# Fitting a minibinder to an ArsR family regulator

The binder covers a patch of a bacterial ArsR family transcriptional regulator where several helices sit beside two strands and their connecting loop. The surface mixes small and hydrophobic side chains with polar and positively charged ones.

Target sequence: MEFSETEMELLELQADILKMLSNPKRLAIVHILREQERTVGELIKITGYPAANISQHLSLLKSKGLVVTRREGTYIIYALSSPKLDQACDIMREVLMEQLEHKKNLMAKAM

Starting binder, 78 residues: DLIEIFLEGDEDIQDFFYELLDIFRVFEEQGRDLISAFNDYFYSDIGGDYSEYSEEFYDLYKNDKEKFDELIEVIKSQ

Computed backbone of the complex, before any changes:
Amino acid sequence: MEFSETEMELLELQADILKMLSNPKRLAIVHILREQERTVGELIKITGYPAANISQHLSLLKSKGLVVTRREGTYIIYALSSPKLDQACDIMREVLMEQLEHKKNLMAKAM
Amino acid sequence: DLIEIFLEGDEDIQDFFYELLDIFRVFEEQGRDLISAFNDYFYSDIGGDYSEYSEEFYDLYKNDKEKFDELIEVIKSQ
Repeated sequence: MEFSETEMELLELQADILKMLSNPKRLAIVHILREQERTVGELIKITGYPAANISQHLSLLKSKGLVVTRREGTYIIYALSSPKLDQACDIMREVLMEQLEHKKNLMAKAM
Repeated sequence: DLIEIFLEGDEDIQDFFYELLDIFRVFEEQGRDLISAFNDYFYSDIGGDYSEYSEEFYDLYKNDKEKFDELIEVIKSQ
């Protein structure tokens, strides 16, 4: 099967998005934003991560279009850019849970 | 002059200052040593093109409290 130039470009963009989600701290930020939009200060307090880490992860997520921002007073509010990102994360977690359940069943039989 | 940079800055520069203020508030609320906390922040290279403004923000806080308070009031008034 040959991929066209356009198809390869789309695969590269998808890989970039998956790469952004391959860091557990960035995933935690996505999960938190799934529940409610937040400021950088709120994310620091919720996660306990260093402020530099939060700012860096938000900048990367924003640069790839995974989060959007707006001003509210003197605050910058971060939100997920699409509810479909939330759905994709759910599907990936479901795959993980199926794999863990399979491993749990194998280990229970070996006991 | 950070006040001029903020007031005359584009939306990206102003947003950067708003986020610095938000982070400053968190450090204050946590009772952290602001010098140590901002040192960790500045050397992480988070600011990219704006890293020099982060350093000036910290230097102002450290060396000229009166001007720092003026900057904060200007940011809050926007």

All structures and binding outcomes here are computational predictions, not measurements. Each variant is built on, and compared with, the best design so far, called the template.

## Binder helix 2 along the strands and loop

D15I replaces a binder aspartate that forms a salt bridge with the target's Arg71 and rests against its Ile76. Predicted binding is stronger, and this becomes the template. Ile15 keeps the Ile76 contact, while Arg71 trades its hydrogen bond with the binder's Gln14 for bonds to Tyr18 and the Gln78 backbone. A hydrophobic neighbour probably suits Ile76, and Arg71 has other partners available.

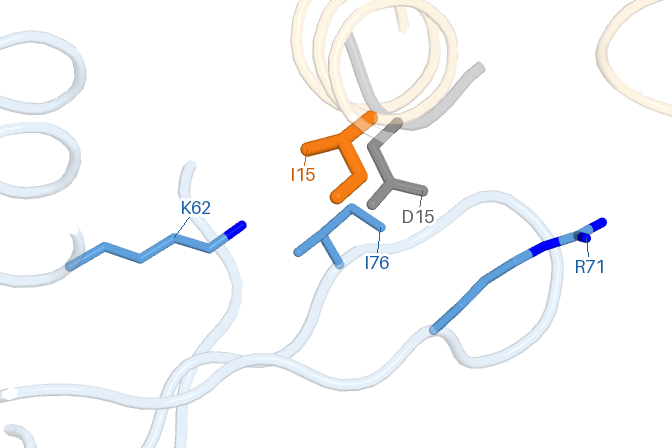
D15I beside target Lys62, Arg71 and Ile76, with the old side chain gray, the new one orange and target residues blue. Each close-up shows one of several predicted models, with close polar atoms joined by dashes; only those that persist from model to model count as bonds in the text.

In E19D+S36A, the glutamate lies against the target's Val40, Ile76 and Tyr78, hydrogen bonding to the tyrosine; the serine has no stable contact. The modelled interaction gets stronger, so both substitutions stay. Asp19 gives up only Ile76, Ala36 remains off the interface, and the binder's Asp12 gains a salt bridge to target Lys62. The shorter acid may fit better, though its effect cannot be separated from Ala36's.

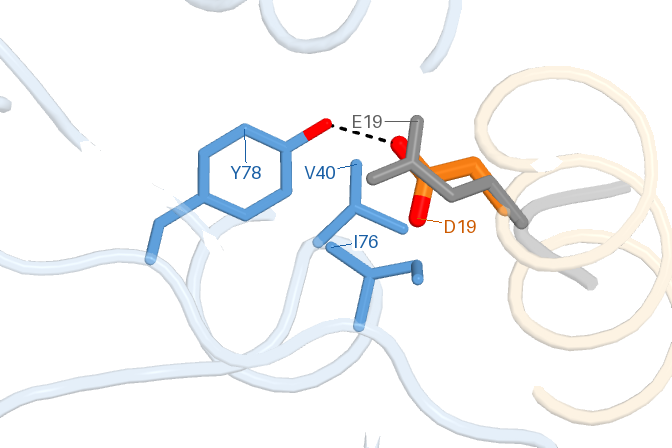
E19D with target Val40, Ile76 and Tyr78.

R25G removes an arginine that hydrogen bonds to the target's Thr74 and Tyr75 and leans on the tyrosine. Predicted binding is far weaker, with no reliable placement of the binder. Glycine cannot supply those contacts and may also loosen the helix.

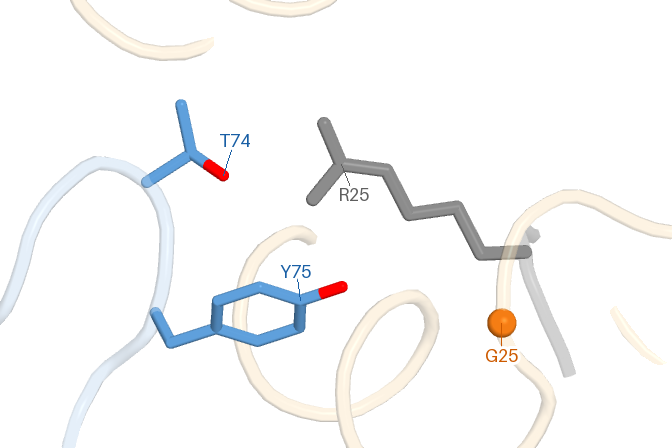
R25G overlaid on the template's pose, with target Thr74 and Tyr75.

## Helix 3 and the rim of the interface

D45L changes a helix 3 aspartate with no lasting hold on the target. The modelled interaction strengthens, giving a new template. Leu45 settles against the target's Ala52 and Gln56, and the backbone of binder Ser44 now hydrogen bonds to Gln56. Leucine likely covers this uncharged patch more readily than an acid that prefers water.

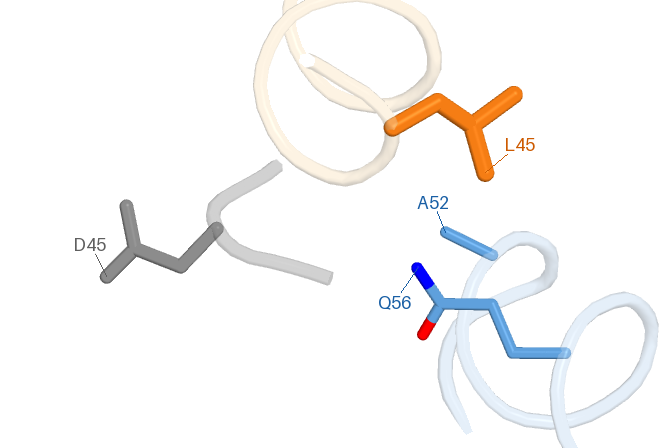
D45L near target Ala52 and Gln56, with the old binder overlaid on the new pose.

F24H+Q78N alters a phenylalanine that makes no regular target contact and the terminal glutamine, whose backbone bonds to the target's Arg71. Predicted binding is weaker, and the pair is dropped. Asn78 retains that bond and His24 stays off the target, but the Ser44 bond to Gln56 disappears. Phe24 might support the binder's fold; the contacts do not settle the cause.

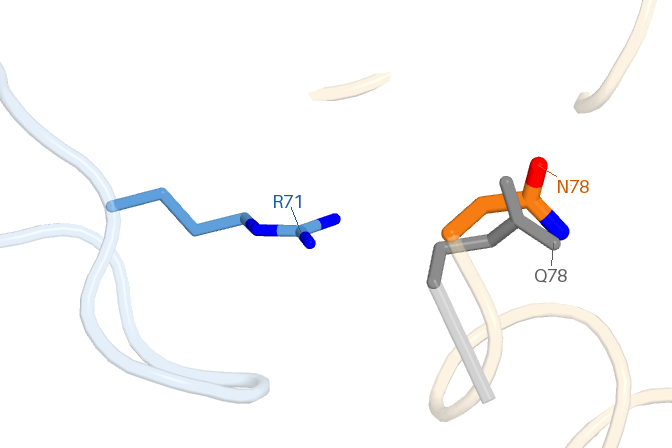
Q78N with target Arg71.

I46P changes a loop isoleucine that touched the target at the start but no longer does so consistently. Predicted binding is about the same, so the template stands. Pro46 reaches the target's Gln56 while Ser44 and Leu45 both let go of it, which looks like an even trade.

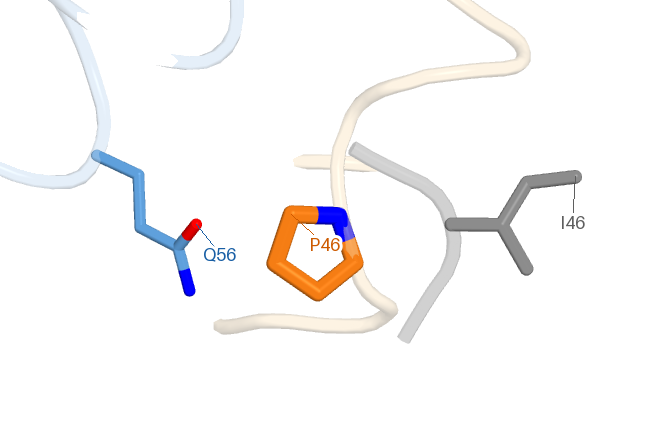
I46P at target Gln56, with the old binder overlaid on the new pose.

K76E reverses the charge of a helix 5 lysine lying against the target's Thr74. The modelled interaction hardly changes, and the substitution is not kept. Glu76 touches the same threonine, although binder Arg25 stops packing against Tyr75. Charge seems to matter little beside this neutral partner.

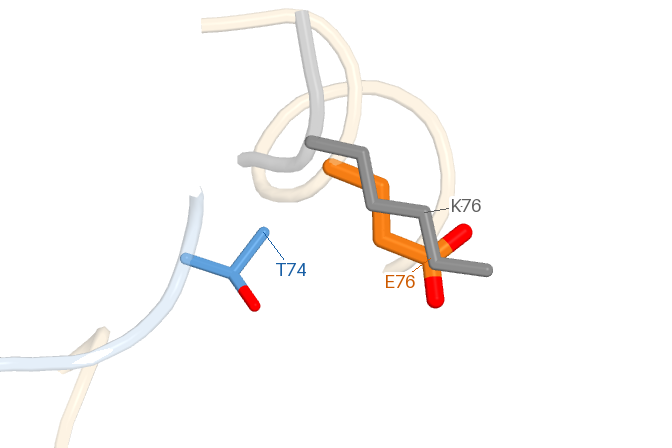
K76E against target Thr74.

## Helix 2 facing the target's Val40 to Lys45

E29W replaces the glutamate that forms a salt bridge with the target's Lys45. The modelled interaction gets much weaker. Trp29 finds no stable partner, and although binder Asp22 gains a bond to the Val40 backbone, Tyr41 and Ser44 lose theirs to target Ser55 and Gln56. Losing the charge pair is a likely cause, and the bulky ring may also shift the binder.

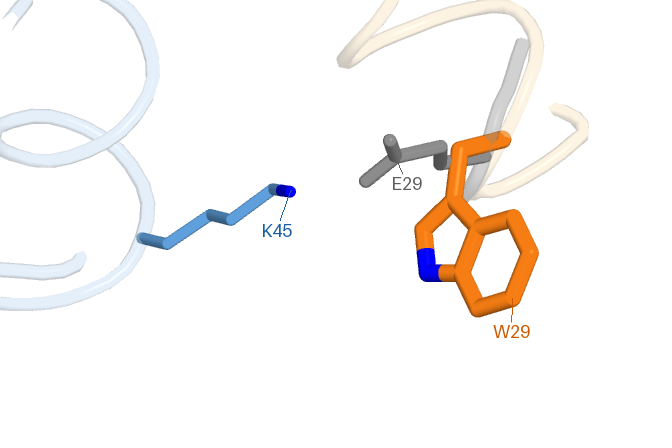
E29W near target Lys45.

Next door, Q30G removes a glutamine that only grazes the same lysine. Predicted binding is much weaker. Gly30 has no persistent target contact, and Tyr41 loses its bond to Ser55. Such a faint lost contact hardly explains the drop; glycine's flexibility may destabilize this end of the helix.

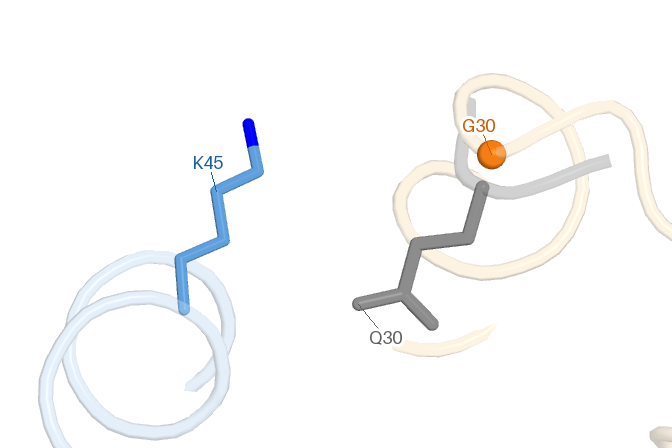
Q30G near target Lys45.

D19L+I23V changes the aspartate that touches target Val40 and bonds to Tyr78, along with an isoleucine nestled against Val40, Ile44 and Ala51. The modelled interaction weakens sharply, leaving no trustworthy pose. Leucine cannot make the tyrosine bond and valine fills less space, so either or both could be responsible. The template is unchanged.

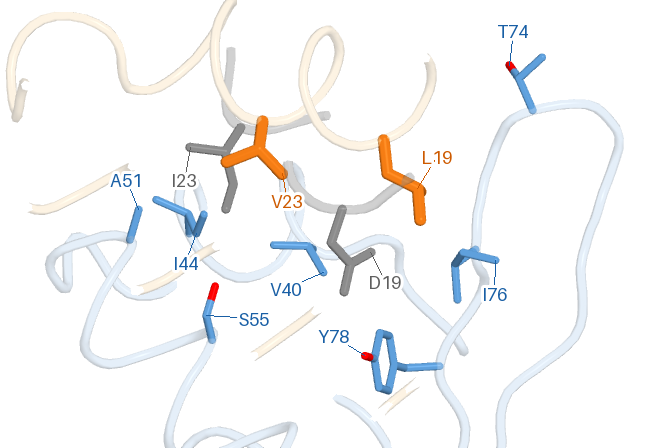
D19L+I23V with nearby target residues, including Val40, Ile44, Ala51 and Tyr78.

## Across helices 2 and 3

I15D+Y41F restores aspartate where isoleucine now touches the target's Lys62, Thr69 and Ile76, and strips the hydroxyl from a tyrosine that covers Ala51 and Ala52 and bonds to Ser55. Predicted binding is weaker. Asp15 forms salt bridges with Lys62 and Arg71, and Phe41 touches all three of the tyrosine's partners, but binder residues 44, 76 and 78 lose contacts. Given the earlier D15I result, the aspartate is the likelier cause, despite its salt bridges.

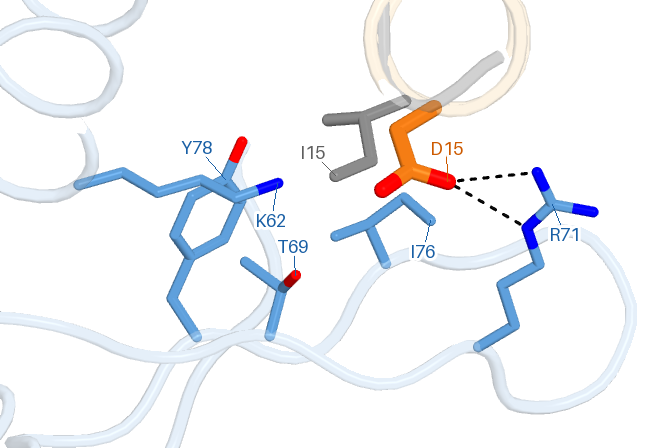
I15D among target Lys62, Thr69, Arg71, Ile76 and Tyr78.

F27L+E29Q shrinks a phenylalanine resting on the target's Ala51 and neutralizes the glutamate paired with Lys45. The modelled interaction gets weaker. Leu27 no longer holds Ala51, Gln29 offers Lys45 a hydrogen bond in place of the salt bridge, and Tyr41 loses its Ser55 bond. Reduced reach and lost charge could both contribute, and neither substitution is kept.

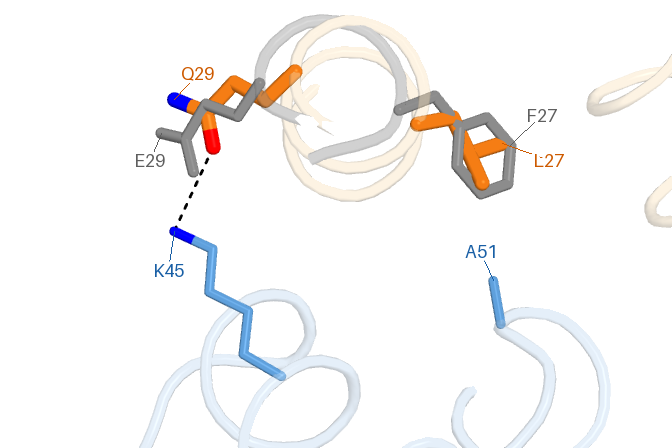
F27L+E29Q with target Lys45 and Ala51.

I15K+K76A replaces the isoleucine touching target Lys62, Thr69 and Ile76, and the lysine against Thr74. For this pair, predicted binding is weaker. Lys15 bonds to Tyr78 but leaves Thr69, Ala76 only brushes Thr74, and binder Leu21 and Arg25 lose packing on the target's loop. Repulsion between Lys15 and the target's Lys62 is plausible, as is a cost from thinner loop coverage.

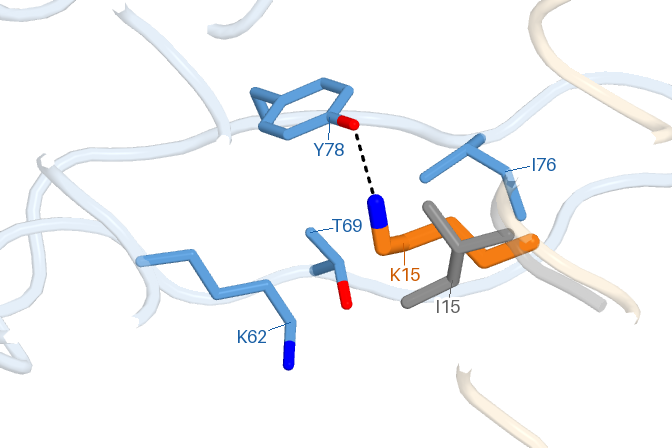
I15K with target Lys62, Thr69, Ile76 and Tyr78.

D19S+D22H changes two aspartates that touch the target's Val40. Asp19 also bonds to Tyr78, while Asp22 lies against Tyr75 and bonds to Thr39 and the Gly41 backbone. Predicted binding is far weaker, and the binder has no dependable position. Serine may be too short and histidine a poor match for the helix start that Asp22 caps, but their effects are not separable.

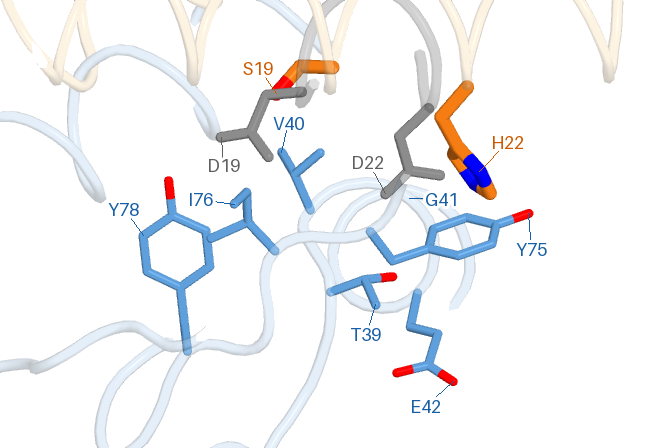
D19S+D22H overlaid on the template's pose, near target Thr39, Val40, Gly41, Tyr75 and Tyr78.

Y41F+E56S revisits the tyrosine over target Ala51, Ala52 and Ser55, this time with a helix 4 glutamate that has no steady target partner. The modelled interaction gets stronger, and this variant becomes the template. Phe41 keeps both alanine contacts without the Ser55 bond, and Ser56 stays off the interface. The hydroxyl appears dispensable, though the gain could come from either substitution.

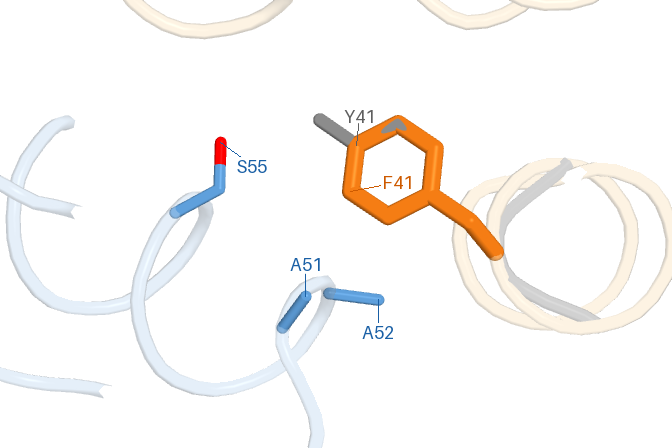
Y41F with target Ala51, Ala52 and Ser55.

Y43S shortens a helix 3 tyrosine that has no sustained target contact. Predicted binding is weaker, so the tyrosine stays. Ser43 has no such contact either, leaving the result unexplained at the interface; the ring may help brace the binder.

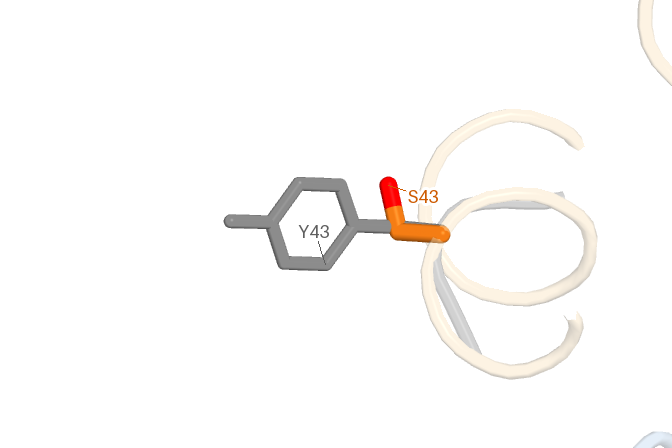
Y43S, with no target residue close enough to be drawn.

## What this surface wants

The best design carries D15I+E19D+S36A+Y41F+D45L+E56S. Its predicted binding is far stronger than the starting binder's, and its interface is modelled with confidence.

Final sequence: DLIEIFLEGDEDIQIFFYDLLDIFRVFEEQGRDLIAAFNDFFYSLIGGDYSEYSESFYDLYKNDKEKFDELIEVIKSQ

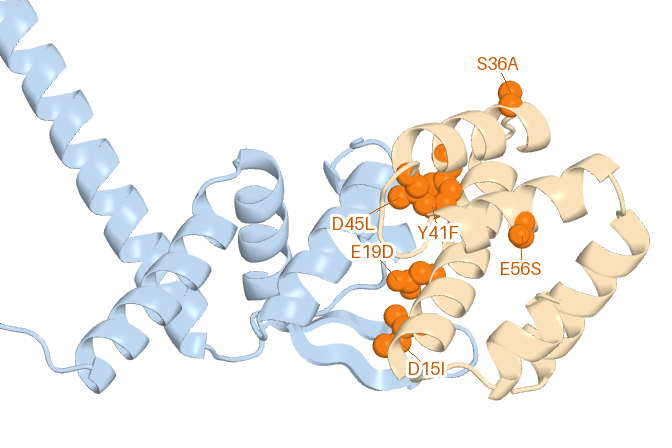
The final complex, with the target pale blue, the binder pale orange and side chains that differ from the start as orange spheres.

The predictions favor a binder anchored by helix 2, with Arg25 bonding to the target's Thr74 and Tyr75, and an acid at 29 facing Lys45. They also favor keeping the aspartates at 19 and 22, which bond to target Tyr78 and to Thr39 and Gly41, though these were only changed in pairs.

Around those polar contacts, the models prefer hydrophobic side chains: isoleucine at 15 against the target's Ile76, and leucine at 45 over Ala52 and Gln56. The best design also covers Ala51 with Ile23, Phe27 and Phe41. Binder positions 46 and 76 tolerate the single substitutions tried.

The predictions argue against glycine at 25 or 30, charge at 15 and tryptophan at 29. They also suggest caution in replacing aromatic residues away from the target, such as Tyr43 and possibly Phe24.